Q: How does a binder cover exposed hydrophobic side chains while accommodating the charged and polar groups around them? That is the problem at this site on the T9SS type A sorting domain-containing protein from Chitinophaga pinensis.

The target: MGKDAHTMGKNILLYPNPAQSSIRFQFSAQQARMSIFDAVGRQVVPASVIYAGQAIDISQLPTGVYLIQLDINGKKTVKHLLKTAE

The starting nanobody: EVQLVESGGGLVRAGGSLRLSCAASLRTSSISTRILGWFRQDPGKEREFVAAIASRSDSSSYPDSVKGRFTISKDNARNAVYLQMNNLKPEDTAVYYCAVIGSNGDLDGSSMYWGQGTQVTVSS

Folding the sequences together gives this model.
């Protein structure tokens, strides 16, 4: 397959959404650098490396809306998360 | 591309109720696939999360400070979102903002839209 596949975030899935205690990402690269920001742009989880299908613990985040930035090979994508209570 | 107009604010006594409305004007899309929210801001402070609903699942989320008193709802046909506020307290006094947020996987990073705000004042 050539390099003409879309890189605009359509092949990146965040699930579940809404989420209560954990999330995962589906993407085709081996890894991504993930950062989490609150709705007003304040970083609440520092950048770290994650892998496709990895369970990511969000149980400590308050309920609310979050912006999750993924950096995959220098390309940045943002997904929105609704964190709910159990 | 998205315009949001809040209404329904005003002055109310503590213990009273208000219902806020937000009309979304969307040229090419519907709120039915979006996360919708309400935020509020005191003068000199940062905006605070108040309520959100995922339109596809009708799952809603509230901070402890308003849980049990405030209810978010939506009307997909009217492209509207509402906030029912009951048992209002003086600390609920703020400008309330409607927000429309992209769904999972649909957007490039810049898809949180805000209204102009509506003032809610709760007198003791």
């Amino acid at each position: 397959m050539g390099k003409d596949a879309h890189t605009m975030g359509k092949n990146i899935l965040l699930y579940p959404n809404p989420a209560q205690s954990s999330i995962r990402f589906q993407f085709s690269a081996q890894q991504a650098r993930m950062s989490i920001f609150d709705a007003v742009g304040r970083q609440v989880v520092p950048a770290s490396v994650i892998y496709a299908g990895q369970a990511i613990d969000i149980s400590q985040l308050p309920t609310g809306v979050y912006l999750i930035q993924l950096d995959i090979n220098g390309k940045k994508t943002v997904k929105h998360l609704l964190k709910t209570a159990e | 591309e998205v315009q949001l107009v809040e209404s329904g604010g005003g002055l109310v006594r503590a213990g009273g109720s208000l219902r806020l409305s937000c009309a979304a004007s969307l040229r090419t899309s519907s709120i039915s696939t979006r996360i919708l929210g309400w935020f509020r801001q005191d003068p000199g402070k940062e905006r605070e999360f108040v309520a959100a609903i995922a339109s596809r699942s009708d799952s809603s989320s509230y901070p402890d400070s308003v849980k049990g008193r405030f209810t978010i709802s939506k009307d997909n046909a009217r492209n509207a979102v509402y906030l029912q506020m009951n048992n209002l307290k003086p600390e609920d006094t703020a400008v309330y903002y409607c927000a429309v947020i992209g769904s999972n996987g649909d957007l490039d990073g810049s898809s949180m839209y805000w209204g102009q705000g509506t003032q809610v004042t709760v007198s003791s």

A: Every structure and outcome here is a model's prediction, and real binding may differ. Numbering is sequential along each chain, not by an antibody scheme, and residues are the binder's unless assigned to the target. Initially, framework Phe39 and Phe49 rest on the target, and Glu46 pairs with target Arg42.

Q: What comes of valine in place of Ile35, threonine in place of Ala54 and alanine in place of Gly105?

A: The design ranks worse. Ile35 in CDR1 grazes the target and Ala54 in CDR2 meets target Pro18, but the variant has no reliable placement to explain the loss.

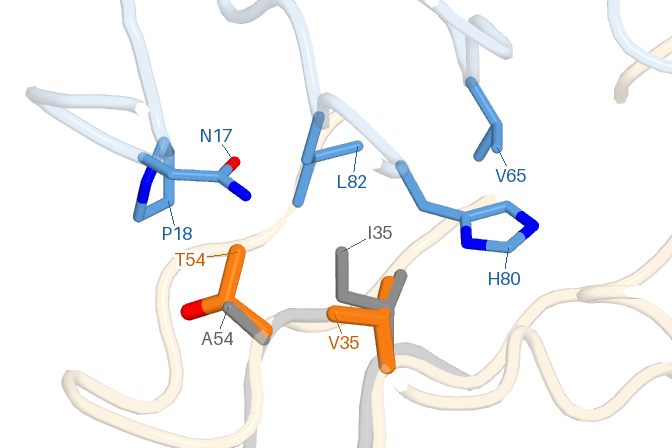
Valine in place of Ile35 and threonine in place of Ala54, overlaid on the baseline pose near target Pro18 and His80 (old side chains gray, new orange, target blue). These views use one predicted model apiece and draw its polar contacts as dashes; the discussion ignores those that don't recur across predictions.

Q: And alanine in place of Ser59, valine in place of Ile101, aspartate in place of Ser103 and serine in place of Gly105?

A: Predicted affinity rises sharply, making this the baseline. Ala59 still meets target Pro18, while Val101 in CDR3 keeps target His80 but loses target Val65. Met112 gains target Leu67, and Asp103 has no stable partner. These contacts hardly explain the jump.

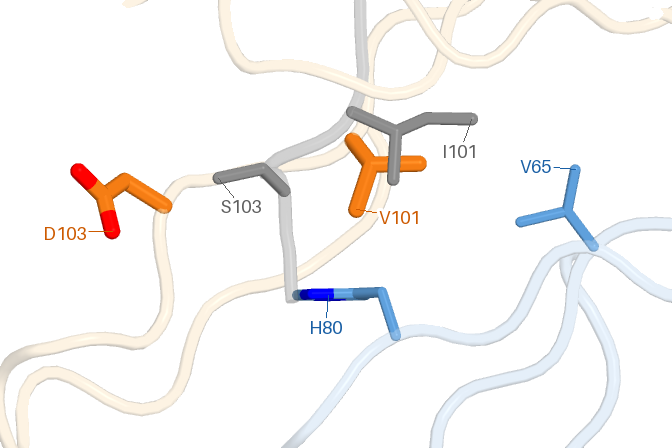
Valine in place of Ile101 and aspartate in place of Ser103, with target Val65 and His80.

Q: What about leucine in place of Ala54, threonine in place of Ser60 and isoleucine in place of Met112?

A: This ranks far better and is kept. The longer Leu54 reaches target Asn17, Thr60 stays peripheral, and Ile112 loses most of methionine's packing. Phe49 and Val101 gain target Val65, so better overall seating may contribute.

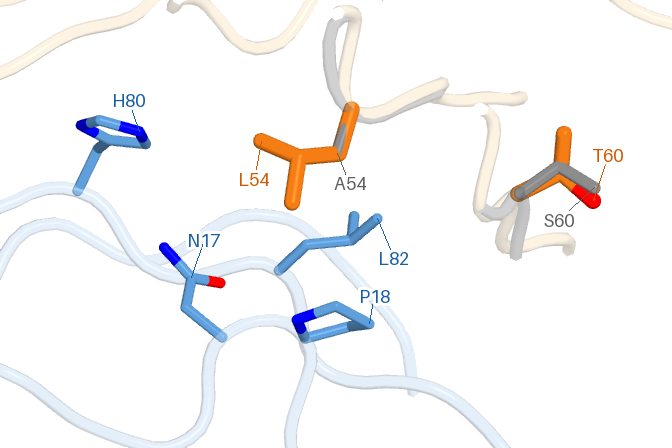
Leucine in place of Ala54 and threonine in place of Ser60, with target Asn17 and Leu82.

Q: Tyrosine in place of Leu54, alanine in place of Ser57 and glycine in place of Ser61?

A: Predicted affinity falls. Tyr54 adds target Pro18, but the binder shifts. Glycine gives up Ser61's packing and its hydrogen bond to the target's Lys83 backbone, plausibly removing an anchor.

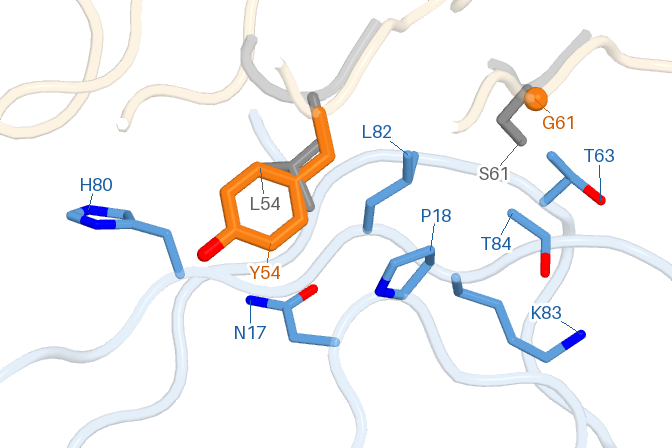
Tyrosine in place of Leu54 and glycine in place of Ser61, with target Pro18 and Lys83.

Q: How about phenylalanine in place of Leu54, serine in place of Ala59 and leucine in place of Asp103?

A: By the model, it is far less likely to bind. Its position is uncertain, but baseline Asp103 now forms a salt bridge with target Lys79 and hydrogen bonds with target His80, chemistry that leucine's side chain lacks.

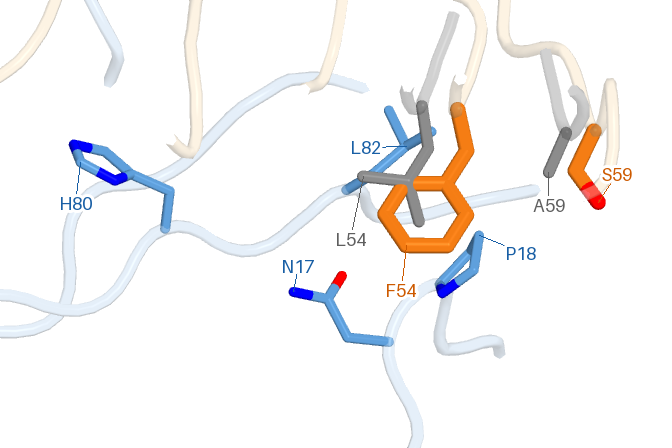
Phenylalanine in place of Leu54 and serine in place of Ala59, with target Asn17 and Pro18.

Q: In CDR1, isoleucine in place of Thr33 and alanine in place of Arg34?

A: The pair ranks better and joins the baseline. Ile33 loses a faint contact, while Ala34 settles against target His80, where arginine had no steady partner. A small, neutral side chain may fit more easily.

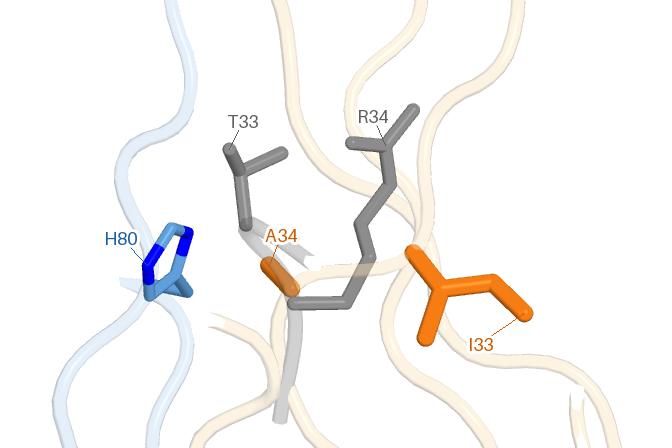
Alanine in place of Arg34 and isoleucine in place of Thr33, with target His80.

Q: What follows from leucine in place of Ala52, serine in place of Thr60, phenylalanine in place of Val101 and aspartate in place of Ile112?

A: Predicted affinity falls steeply, and no dependable complex emerges. Ile112 covers target Ala39 and Leu67, a hydrophobic patch probably unsuited to aspartate, though added bulk at 52 and 101 could also matter.

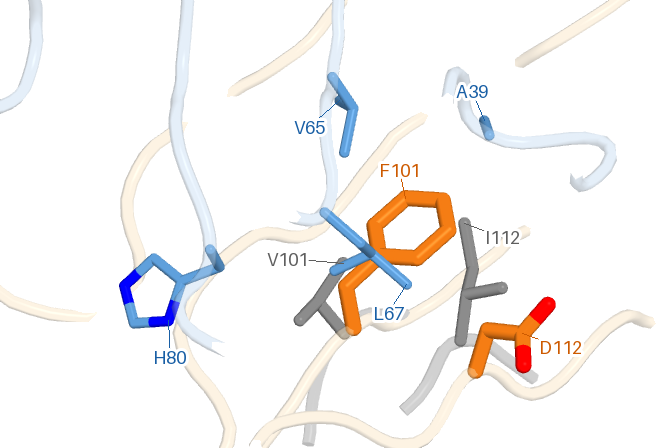
Aspartate in place of Ile112 and phenylalanine in place of Val101, overlaid on the baseline pose near target Ala39, Leu67 and His80.

Q: Asparagine in place of Leu54, glycine in place of Asp108 and asparagine in place of Gly109?

A: The ranking is about level, so the baseline stands. Asn109 gains hydrogen bonds to target Thr77 and Val78, perhaps offsetting the packing that 54 loses on target Leu82 and 108 on target Gly9.

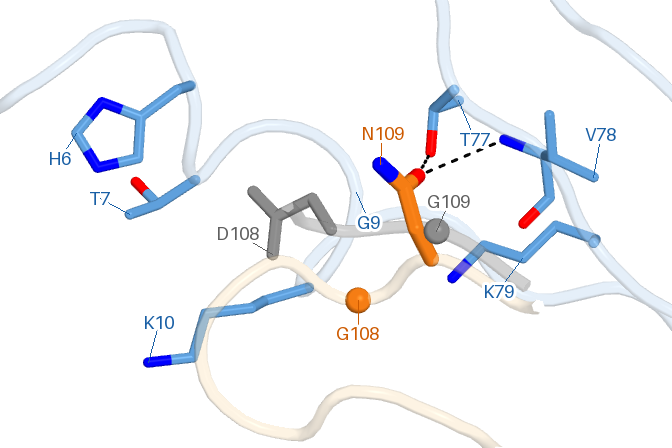
Glycine in place of Asp108 and asparagine in place of Gly109, with target Gly9, Thr77 and Val78.

Q: And a round with methionine in place of Leu54, tryptophan in place of Ser61 and leucine in place of Asp103?

A: It ranks far worse, without a trustworthy placement. Two hydrogen-bonding side chains disappear, and tryptophan may be too large for serine's spot beside target Leu82 and Thr84.

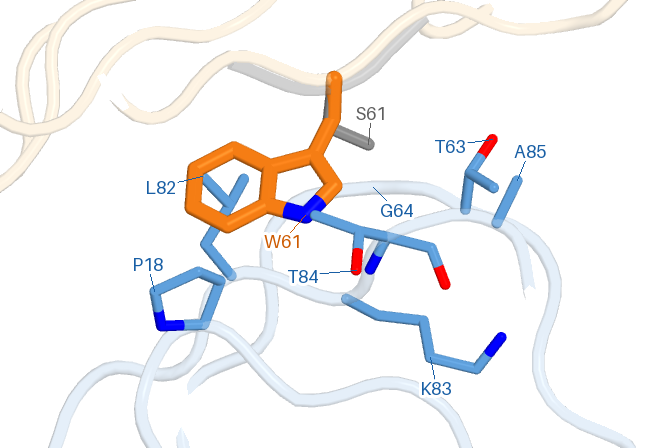
Tryptophan in place of Ser61, overlaid on the baseline pose near target Leu82 and Thr84.

Q: In CDR3, threonine in place of Leu107, serine in place of Gly109 and tyrosine in place of Ser110?

A: Predicted affinity rises, and all three carry forward. Thr107 gains target His6, and Ser109 hydrogen-bonds to target Thr77 and Val78. Tyr110 keeps the backbone bond with target Val78 and trades a hydrogen bond to target His80 for packing. Asp106 also gains a salt bridge with target Lys10.

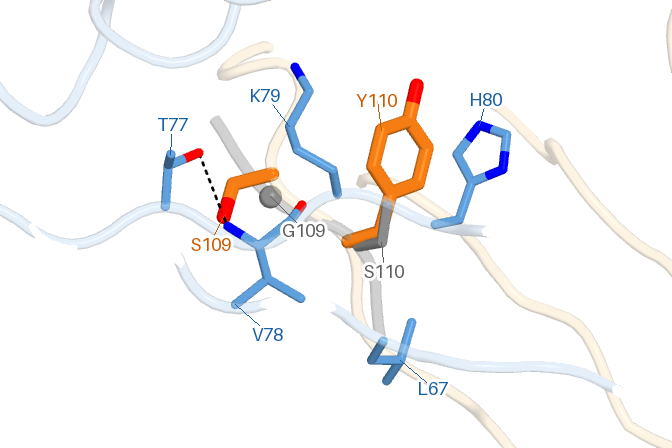
Tyrosine in place of Ser110 and serine in place of Gly109, with target Thr77, Val78 and His80.

Q: Glycine in place of Ala59 and leucine in place of Asp108?

A: Binding becomes less likely, by the model. Gly59 loosens contact with target Pro18. Leu108 finds target Ala5, but the salt bridges to target Lys79 and Lys10 both go, suggesting that charge matters here.

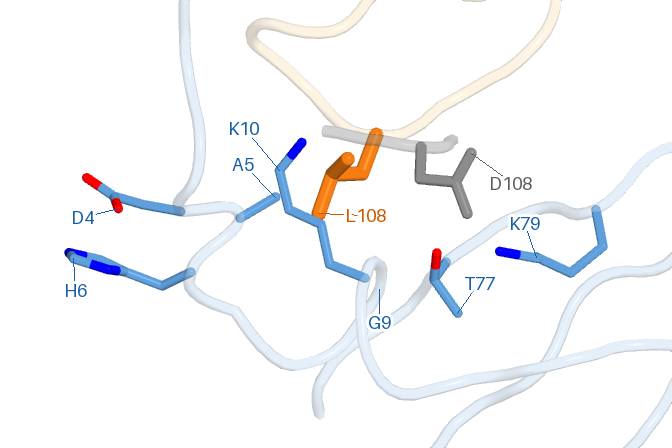
Leucine in place of Asp108, with target Ala5, Lys10 and Lys79.

Q: What about tyrosine in place of Leu54, asparagine in place of Thr107 and proline in place of Ile112?

A: That ranks far worse. Tyr54 adds a hydrogen bond to target Asn17, but Asn107 loses target His6 and Pro112 loses target Leu67. Proline's constrained backbone may also disturb CDR3.

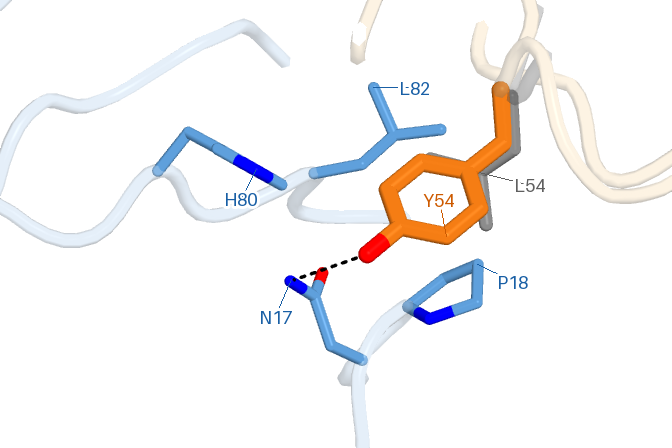
Tyrosine in place of Leu54, with target Asn17 and Leu82.

Q: Phenylalanine in place of Ile35 and glutamine in place of Asp108?

A: Predicted affinity falls a long way, and the model cannot place the variant reliably. Phenylalanine may crowd Ile35's seat on target Val65 and His80, while neutral glutamine cannot form the salt bridge with target Lys79.

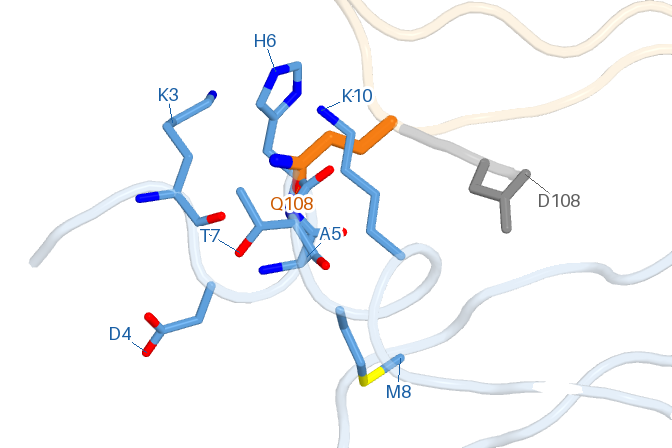
Glutamine in place of Asp108, overlaid on the baseline pose near target His6 and Lys10.

Q: How do alanine in place of Thr28 and aspartate in place of Tyr110 fare?

A: They rank worse. Position 28 has no steady contact either way. Asp110 adds hydrogen bonds to target His80, yet CDR3 loses contacts with target His6 and Lys10, which may outweigh that gain.

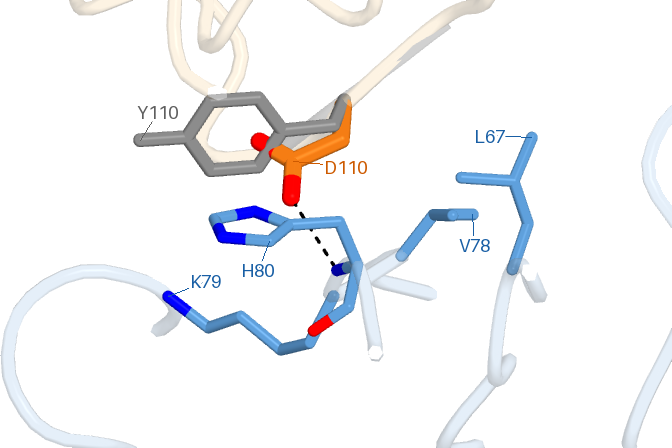
Aspartate in place of Tyr110, with target Val78, Lys79 and His80.

Q: Tryptophan in place of Val101, valine in place of Tyr110 and tyrosine in place of Ile112?

A: The model finds this far less likely to bind. Trp101 gains target Ala39 and Val65, but Tyr112 loses the former and Phe39 the latter, as though displaced. Val110 also lacks the backbone bond with target Val78.

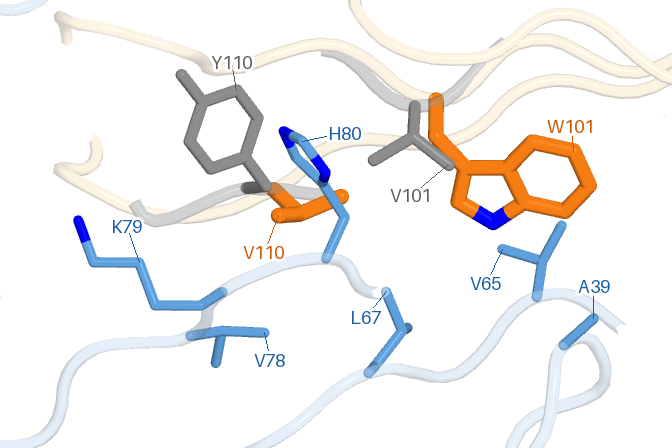
Valine in place of Tyr110 and tryptophan in place of Val101, with target Ala39, Val65 and Val78.

Q: And valine in place of Thr107, glutamate in place of Asp108 and phenylalanine in place of Tyr110?

A: Predicted affinity falls, conservative as these substitutions are. Phe110 keeps its backbone bond, but Val107 leaves target His6 and Glu108 loses the salt bridge with target Lys79. Charge alone seems insufficient.

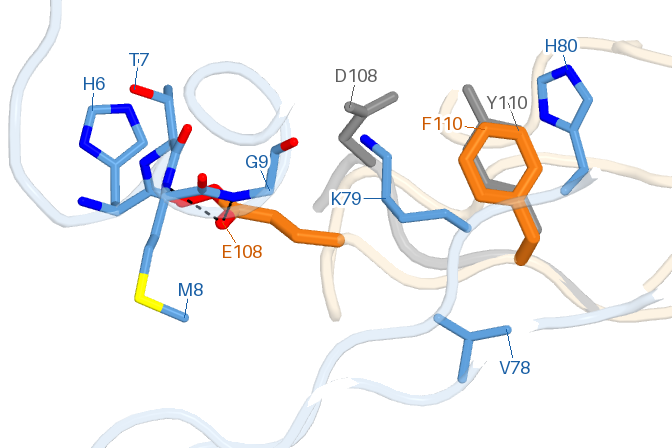
Glutamate in place of Asp108 and phenylalanine in place of Tyr110, with the baseline overlaid on the new pose near target Val78 and Lys79.

Q: Glutamate in place of Ser105, glycine in place of Ser109 and tryptophan in place of Tyr110?

A: This round ranks worse. Glu105 only brushes the target, as serine does, and Trp110 preserves the backbone bond. Gly109 loses serine's hydrogen bonds and Asp106 releases target Lys10, both plausible costs.

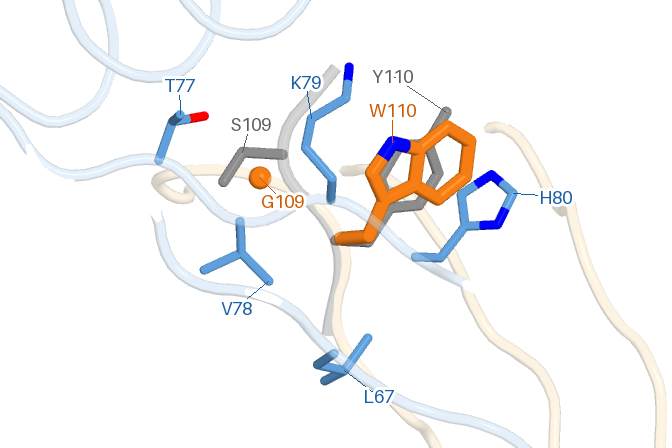
Tryptophan in place of Tyr110 and glycine in place of Ser109, with target Thr77, Val78 and His80.

Q: Which design ranks best overall?

A: The baseline that gains Thr107, Ser109 and Tyr110. It ranks far better than the start, with a confidently predicted interface.

Its sequence: EVQLVESGGGLVRAGGSLRLSCAASLRTSSISIAILGWFRQDPGKEREFVAAILSRSDATSYPDSVKGRFTISKDNARNAVYLQMNNLKPEDTAVYYCAVVGDNSDTDSYSIYWGQGTQVTVSS

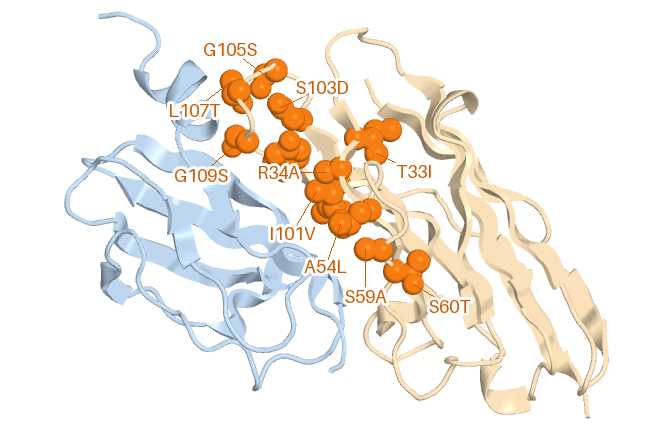
The final complex, target pale blue and binder pale orange, with side chains that differ from the start as orange spheres.

Q: So what does this target want from a binder?

A: Substitutions come in groups, so individual preferences are inferences. The predictions favor moderately sized hydrophobic side chains: Ala34 and Ile35 on target His80, Leu54 on target Leu82, Ala59 on target Pro18, and Ile112 on target Ala39 and Leu67. Framework Phe39, Phe49 and Glu46 support them, and small, polar Ser61 bonds to the target's backbone.

In CDR3, they favor Asp106 and Asp108 facing target Lys10 and Lys79, Thr107 against target His6, and Ser109 and Tyr110 hydrogen-bonding along the target's strand at Val78. They disfavor combinations that put aromatic bulk at 35, 54, 61 or 101, place aspartate or proline at 112, replace Asp103 with leucine, or pull CDR3 away from the target's lysines.